A tyrosine flanked by two arginines marked the binding site on the target, an NlpC/P60 domain-containing protein from Campylobacterales. Its partner was a helical minibinder of 93 residues. Every structure and effect reported here was computed rather than measured.

Target: MLKKYLFLFLIPLFFTACSYTTNPLVNPNIENIQSDDELTNLLLNHYYEWKGVKYKYGGNSKKGIDCSAFIQKTYITKLNVKIPRTTYYQSRVGKSVAKINAKAGDLVFFKTGKNSRHVGIYLDDGKFMHVSKKKGVIISSLDNIYFKKHFWKIQRVLEEN

Starting binder: MSLPEKVLEALEDFYILAAYLTKQAKSAEAKEFYSKKYNIMQEKIAQWKATKGKLAKEIFNKAIAELRETAAEYPEEISKDAKEDIDELESQL

The two are predicted to dock like this:
């Protein structure tokens, strides 16, 4: 009574689904960015669009956003690059970079508690943008005593081809 | 975020991780393994979206079991972090 239509679905659709070509790493707008200054300006434009947005745990919008969601939103909307949602997973992608070699777009990570991590995006001159629990979306310095003390590592996701 | 959206987020994280682990792989064997994971995760995401977030408890229990099986197939440091996230998600059911 019921099985006549099942074999029409088995053959073509599964092969098509198994062959998806979309790779979250493949369509970066960064190929059109010709300098670190241009990337820094793009990131600063994004900062000004989000400046004043409050911190919200688990938030992902202008009504409130957390640190890793802000990184994810920046990467997808400005650079067309997908990264994981959580700070822990973001810390595991890309290549480790020494602090002195930081470049615009690098992810800067901090250990702020026993099981607490924080992330920002490096801009220039030791400055990074992030979402402060107290101040919302702001720019801070790696040379600030608090961030120097809690510094963990830098990861470079944006690789030159 | 709703519980169905949180499940989707977890599936998408495994999808994105598979893409990066493929790119970062140092052996052809590891590259092939995570490339296959990338394709499998695309299928799992499509299947989850097809439920349209229906709130049947059995559907969420199946999703939790699938997330645990998926996490166990990733490197240990990722699977340990994933276990904690999945335990928290399960506690919301």
């Amino acid at each position: 009574m019921l099985k006549k239509y099942l074999f029409l679905f088995l053959i073509p659709l599964f092969f098509t689904a198994c062959s998806y070509t979309t790779n979250p790493l493949v369509n970066p707008n960064i190929e059109n960015i010709q300098s670190d200054d241009e990337l820094t300006n793009l990131l600063l434009n994004h900062y000004y669009e989000w400046k004043g947005v409050k911190y919200k745990y688990g938030g992902n919008s202008k009504k409130g956003i957390d640190c890793s969601a802000f990184i994810q939103k920046t990467y997808i909307t400005k650079l067309n690059v997908k990264i994981p949602r959580t700070t822990y997973y973001q810390s595991r992608v890309g290549k480790s970079v020494a602090k002195i070699n930081a470049k615009a777009g690098d992810l800067v990570f901090f250990k702020t508690g026993k099981n607490s991590r924080h992330v920002g995006i490096y801009l220039d001159d030791g400055k990074f943008m992030h979402v402060s629990k107290k101040k919302g979306v702001i720019i801070s310095s790696l040379d600030n005593i608090y961030f120097k003390k809690h510094f963990w590592k830098i990861q470079r996701v944006l690789e030159e081809n | 975020m709703s519980l169905p959206e949180k499940v989707l987020e977890a599936l998408e994280d495994f999808y994105i991780l598979a893409a990066y682990l493929t790119k970062q792989a140092k052996s052809a064997e590891a590259k092939e393994f995570y490339s296959k994971k990338y394709n499998i995760m695309q299928e799992k995401i499509a299947q989850w979206k097809a439920t349209k977030g229906k709130l049947a408890k059995e559907i969420f229990n199946k999703a939790i079991a699938e997330l645990r099986e998926t996490a166990a197939e990733y490197p240990e440091e990722i699977s340990k972090d994933a276990k904690e996230d999945i335990d928290e998600l399960e506690s919301q059911l």

Binder helix 1 lay along the target loop from Lys82 to Arg85 and reached the tyrosine, Tyr89, while helix 4 met target Arg92. All mutations were in the binder. Each mutant was made from, and compared with, the best design so far, termed the reference.

## I78E/D81E

Relative to the starting design, I78E/D81E was predicted to bind far worse. Binder Ile78 had rested against target Arg92, and its helix 4 neighbour Asp81 had formed a salt bridge with the same arginine. The mutant could not be placed reliably, so extra negative charge near an arginine was apparently no assurance of a better fit.

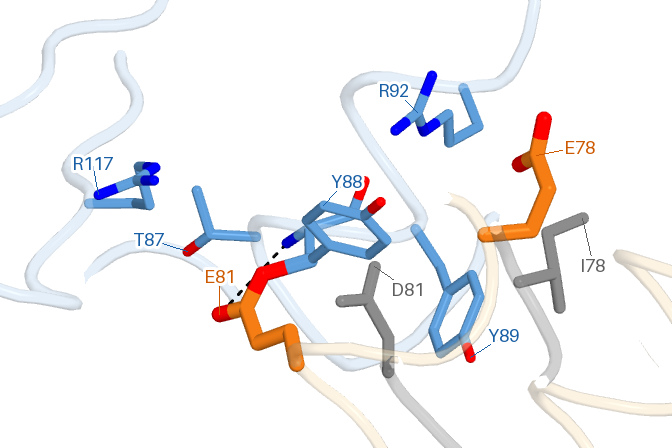
I78E/D81E near target Tyr88, Tyr89 and Arg92, with old side chains in gray, new ones in orange and target residues in blue. In every panel, a dashed line is a polar contact in that particular model; some don't hold up in repeat predictions, and the text doesn't count them.

## I16F/L17F

The I16F/L17F mutant was modelled to associate much less readily than the reference. On helix 1, Ile16 had covered target Lys82, Ile83 and Pro84, and Leu17 had touched target Pro84 and Tyr89. No dependable complex emerged. One or both rings may have been too bulky.

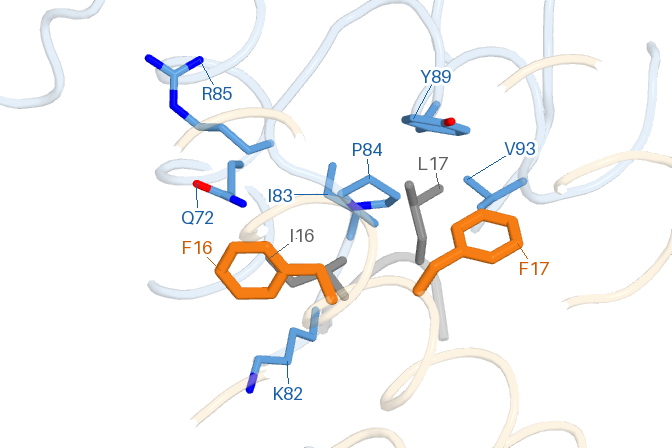
I16F/L17F beside target Lys82, Ile83, Pro84 and Tyr89.

## I16W/E77D

With I16W/E77D, the complex was expected to form much less readily. Tryptophan replaced the isoleucine lying on target Lys82 to Pro84, and aspartate shortened a helix 4 side chain that had reached target Arg92. The binding mode became uncertain, plausibly through crowding at the loop, although the two mutations were not separated.

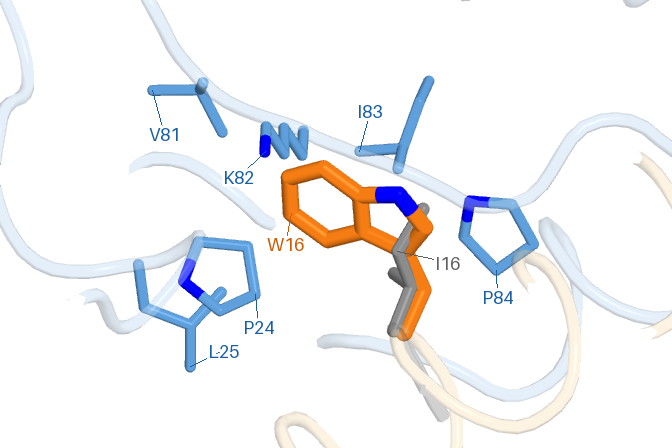
I16W laid onto the earlier pose, near target Pro24, Leu25 and Val81 to Pro84.

## E9Q/E88F

The predicted effect of E9Q/E88F on binding was a large improvement. On helix 1, Gln9 stayed against target Arg85 but lacked the salt bridge made by Glu9. On helix 4, Glu88 had grazed target Tyr57, and Phe88 found no consistent partner. Two negative charges were removed, but the contacts did not explain the gain. This mutant became the reference.

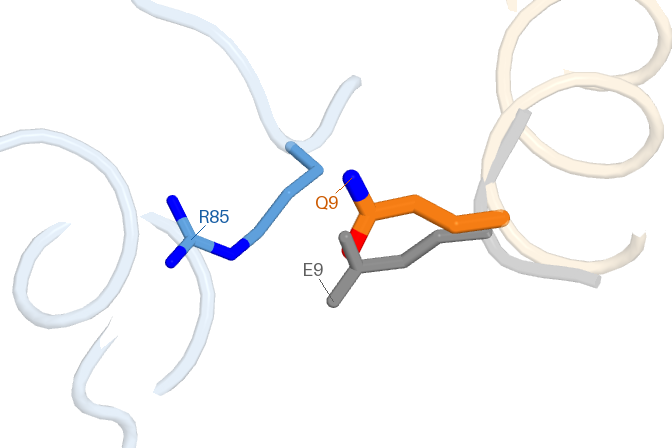
E9Q beside target Arg85.

## D13W/K49F

Relative to the new reference, D13W/K49F was predicted to bind far worse. Asp13, on helix 1, had nestled among target Pro84, Arg85 and Tyr89 and hydrogen-bonded to the Arg85 backbone. Lys49, on helix 2, had only brushed target Tyr20. The mutant had no convincing placement, perhaps because an indole could neither fit the aspartate's space nor reproduce its bond.

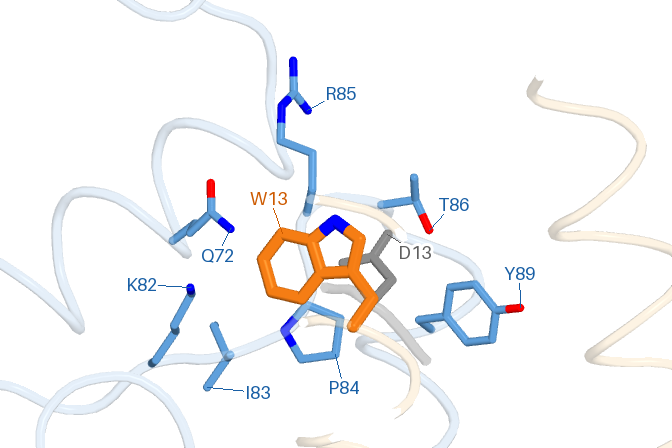
D13W among target Pro84, Arg85, Thr86 and Tyr89.

## K23Y/I78V

The K23Y/I78V mutant was computed to associate much less readily than the reference. Binder Lys23, on helix 1, had touched target Leu25, whereas the tyrosine met target Pro28. Binder Val78 kept the contact with target Arg92 despite having one carbon fewer. These modest differences did not account for so large a loss.

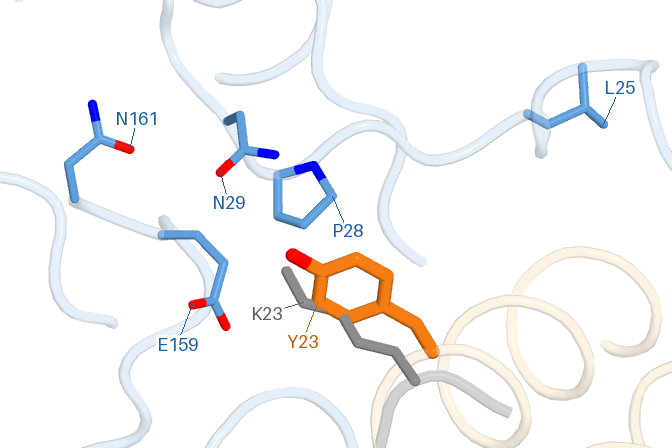
K23Y near target Leu25, Pro28 and Glu159.

## Y20I/D81F

With Y20I/D81F, the complex was expected to form much less readily. Tyr20, on binder helix 1, had contacted target Leu25, Ile83, Val93 and Val157 and hydrogen-bonded to the backbone of target Lys82. Binder Asp81 had touched target Tyr88 and paired with Arg92. No reliable arrangement remained. Losing the tyrosine's reach and hydroxyl was a plausible cause, though the new ring at 81 may have contributed.

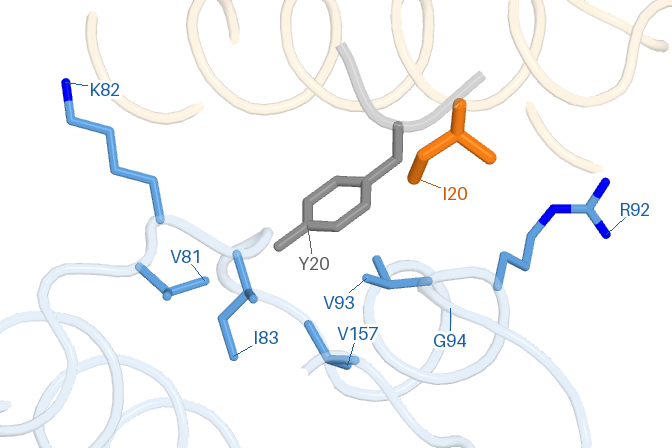
Y20I near target Lys82, Ile83, Val93 and Val157.

## D13G/I16V

The computed effect of D13G/I16V on binding was a large reduction. Both mutations trimmed helix 1 where it met the target loop. Glycine removed the side chain bonded to the target Arg85 backbone, and valine offered less surface to target Lys82, Ile83 and Pro84. The complex was poorly defined, possibly because these contacts weakened or because glycine loosened the helix.

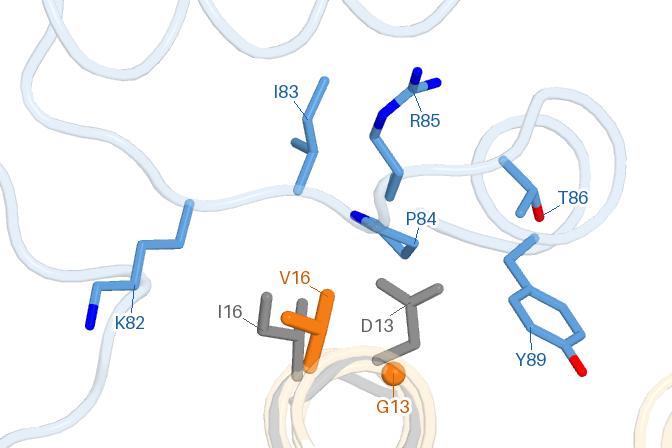
D13G/I16V laid onto the earlier pose, near target Lys82 to Thr86 and Tyr89.

## Q24K/Q42E

Relative to the reference, Q24K/Q42E was predicted to bind far worse. Gln24, on helix 1, had hydrogen-bonded to the backbone of target Gly94, while Gln42, on helix 2, had scarcely reached target Tyr20. Both neutral amides became charged groups, and the binder's position was left unresolved. Loss of the backbone bond was one possible cause.

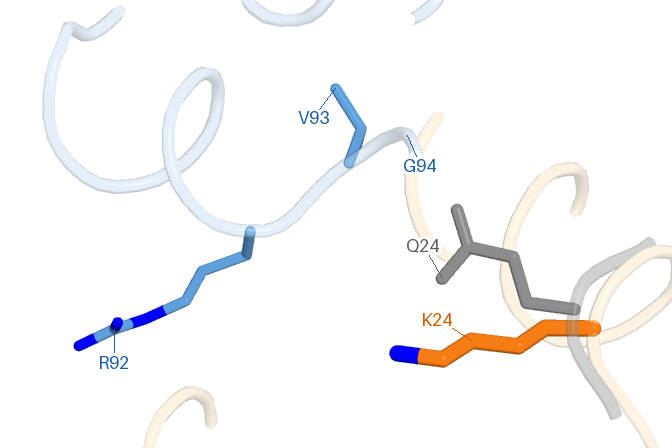
Q24K near target Arg92, Val93 and Gly94.

## I16D/A82L

The I16D/A82L mutant was modelled to associate much less readily than the reference. Aspartate put a charge where binder Ile16 had covered target Lys82 to Pro84, and leucine enlarged a helix 4 alanine that had just reached target Tyr89. No trustworthy complex resulted, perhaps reflecting the cost of burying a carboxylate against a largely nonpolar patch.

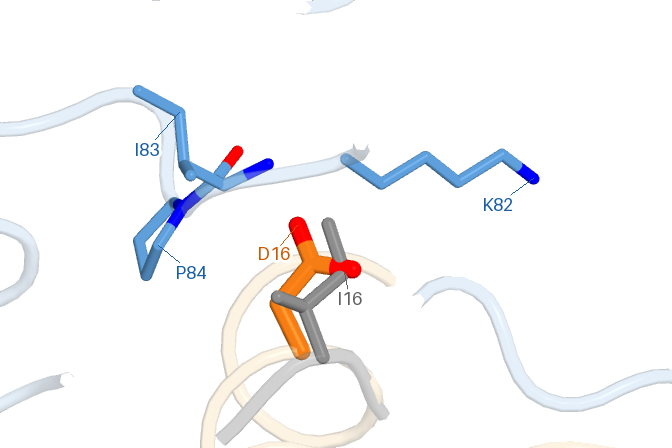
I16D laid onto the earlier pose, beside target Lys82, Ile83 and Pro84.

## A82I

With A82I, the complex was expected to form more readily. Binder Ala82 had grazed target Tyr89, and the isoleucine had no lasting target partner, but the binder shifted. Its Asp13 gained hydrogen bonds to the backbone and side chain of target Thr86, and its Phe14 met target Tyr89. Binder Leu17 left target Pro84, and binder Glu77 and Ile78 left target Arg92. The larger side chain probably acted indirectly, by reseating the helices. This mutant became the reference.

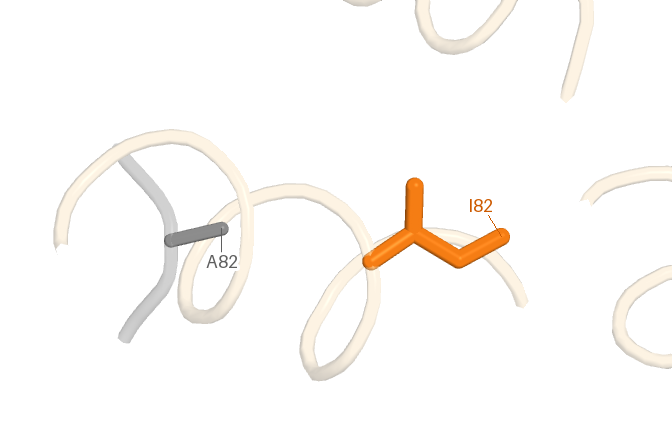
A82I with the old binder laid onto the new pose and no target residue close enough to draw.

## Y34E/D81A

The predicted effect of Y34E/D81A on binding was about neutral, and the reference was kept. Tyr34, on helix 2, had only brushed target Arg92, and glutamate made no persistent contact. Binder Asp81 was by now marginal to that arginine too, as was its replacement, which may explain the tolerance. Elsewhere, binder Gln24 gained target Val93, while some contacts with target Arg85 and Tyr89 lapsed.

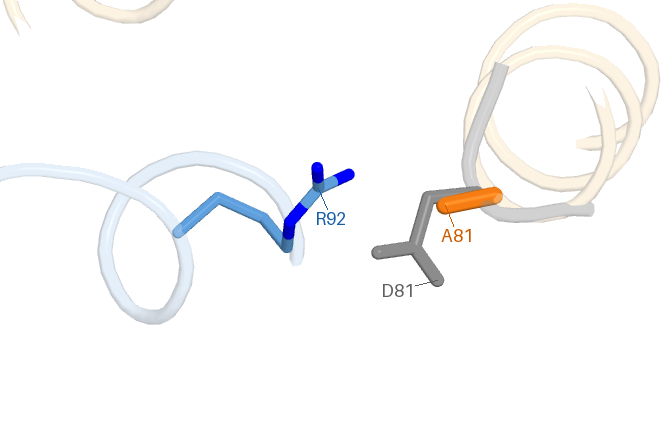
D81A near target Arg92, with the old binder laid onto the new pose.

## I16Y/D81E

Relative to the reference, I16Y/D81E was predicted to bind far worse. Binder Ile16 had rested on target Ile83 and Pro84, whereas Asp81 had hardly met target Arg92. The mutant could not be positioned with confidence. As with phenylalanine and tryptophan, a ring at 16 seemed a poor fit, although each came with another mutation.

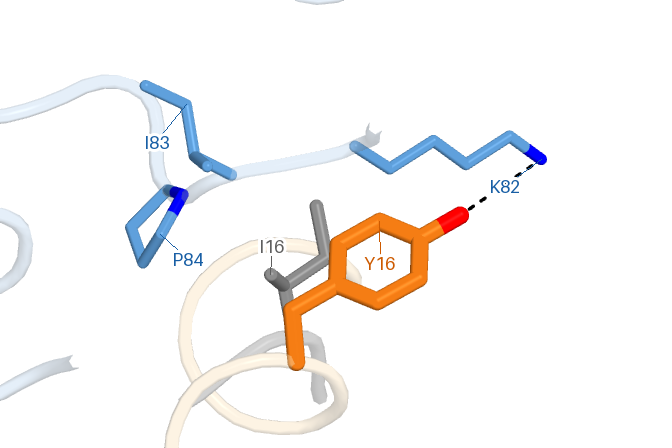
I16Y beside target Lys82, Ile83 and Pro84.

## D13N

The D13N mutant was computed to associate much less readily than the reference. Asparagine kept the bond to the target Arg85 backbone and still touched Tyr89, but lost the aspartate's contact with Pro84 and its hydrogen bonds to Thr86. On helix 4, Asp85 lost its bonds to target Tyr89 and Arg92, and Phe88 parted from target Thr86. Because the two side chains are nearly the same size, the loss pointed to a need for the carboxylate, whose oxygens can both accept hydrogen bonds.

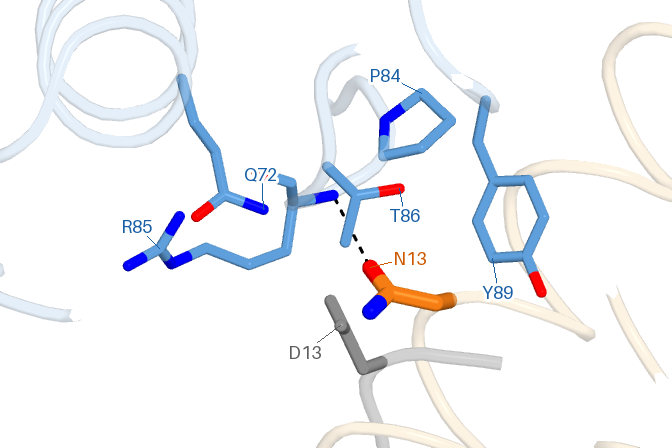
D13N among target Pro84, Arg85, Thr86 and Tyr89, with the old binder laid onto the new pose.

## Q9E

With Q9E, the complex was expected to form much less readily. This reversion restored the salt bridge to target Arg85, and binder Tyr20 and Gln24 gained some packing. However, binder Asp13 lost its bond to the target Thr86 side chain, and binder Asp85 lost its bonds to target Tyr89 and Arg92. The ion pair may have drawn the binder away from a better arrangement.

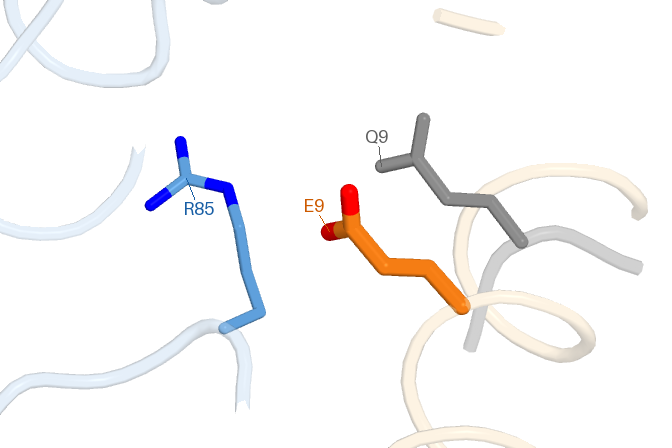
Q9E beside target Arg85, with the old binder laid onto the new pose.

## D13T/L17E

The modelled effect of D13T/L17E on binding was a large reduction. Threonine removed the carboxylate bonded to target Arg85 and Thr86, and glutamate replaced a leucine lying against target Tyr89 and Arg92. No clear binding mode was found. Given the D13N result, losing the aspartate might have sufficed, leaving the glutamate's role open.

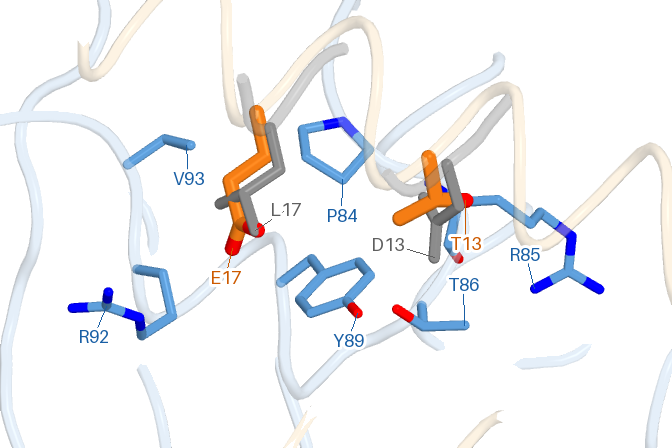
D13T/L17E laid onto the earlier pose, near target Arg85, Thr86, Tyr89 and Arg92.

## F88N/Q92R

Relative to the reference, F88N/Q92R was predicted to bind about the same, and it was not carried forward. On helix 4, Phe88 had come to cover target Thr86, Tyr88 and Tyr89, and asparagine retained only the tyrosines. Binder Gln92 had skimmed target Thr86, whereas the arginine hydrogen-bonded to it and reached Tyr89. Binder Asp13 lost its bonds to Thr86, and the binder Leu89 backbone its bond to Tyr89, so gains and losses appeared to cancel.

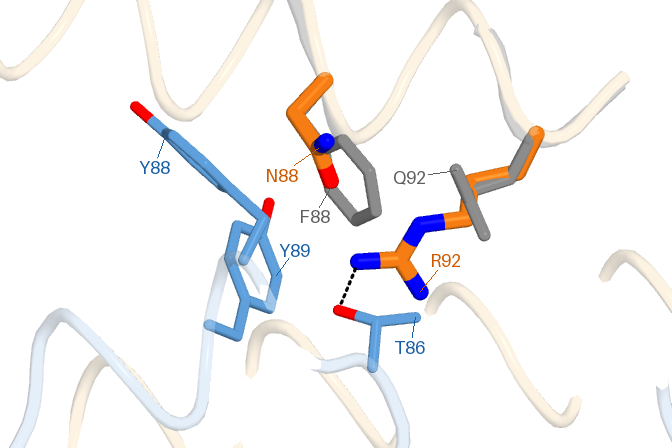
F88N/Q92R near target Thr86, Tyr88 and Tyr89, with the old binder laid onto the new pose.

## L17F/K23L

The L17F/K23L mutant was modelled to associate more readily than the reference, and replaced it. On helix 1, Phe17 kept the leucine's contacts with target Tyr89 and Arg92 and added Val93. Leu23 met target Pro28, where the lysine had lacked a regular partner. Binder Ala19 gained target Val26, and binder Tyr20 gained target Lys82 and Pro84, although Asp13 left that proline. Broader nonpolar packing probably helped, but neither mutation was isolated. The earlier loss with I16F/L17F may therefore have arisen from position 16 or from the earlier pose.

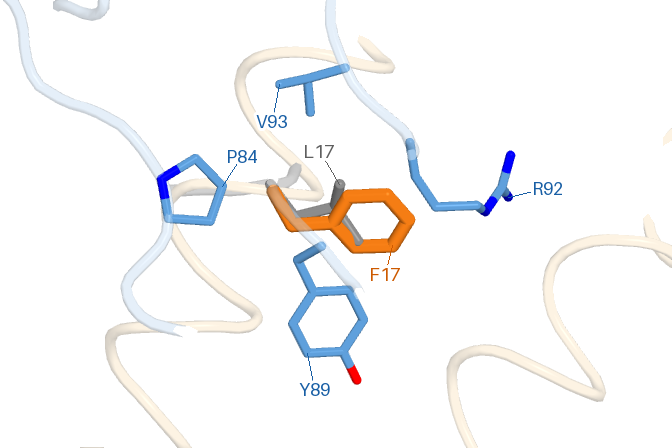
L17F near target Pro84, Tyr89, Arg92 and Val93, with the old binder laid onto the new pose.

## Final design and site preferences

The best design carried E9Q/L17F/K23L/A82I/E88F and was predicted to bind far better than the start, with a confidently modelled interface.

Final binder: MSLPEKVLQALEDFYIFAAYLTLQAKSAEAKEFYSKKYNIMQEKIAQWKATKGKLAKEIFNKAIAELRETAAEYPEEISKDIKEDIDFLESQL

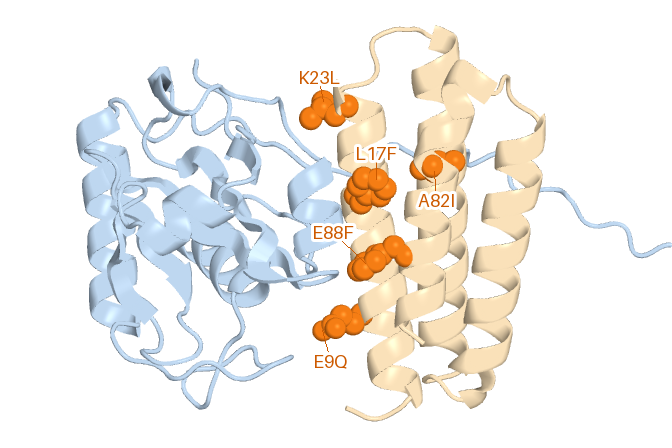
The whole final complex, with the target pale blue, the binder pale orange and side chains that differ from the start as orange spheres.

The predictions favored an interface carried by binder helix 1. The clearest preferences were aspartate at 13, bonded to target Arg85 and Thr86, and neutral glutamine over glutamate at 9. Double mutants also suggested a medium-sized aliphatic residue at 16 on target Ile83 and Pro84, tyrosine at 20 spanning the nonpolar patch and the target Lys82 backbone, phenylalanine at 17 with leucine at 23, and glutamine at 24 for the target Gly94 backbone.

On helix 4, isoleucine was favored over alanine at 82 without steadily touching the target. Binder Asp85 and Phe88 engaged target Tyr88 and Tyr89, and Asp85 also paired with target Arg92, though position 88 tolerated asparagine when accompanied by Q92R. The predictions argued against replacing Asp13, against rings or a carboxylate at 16, and against adding acidic residues merely because a target arginine lay nearby.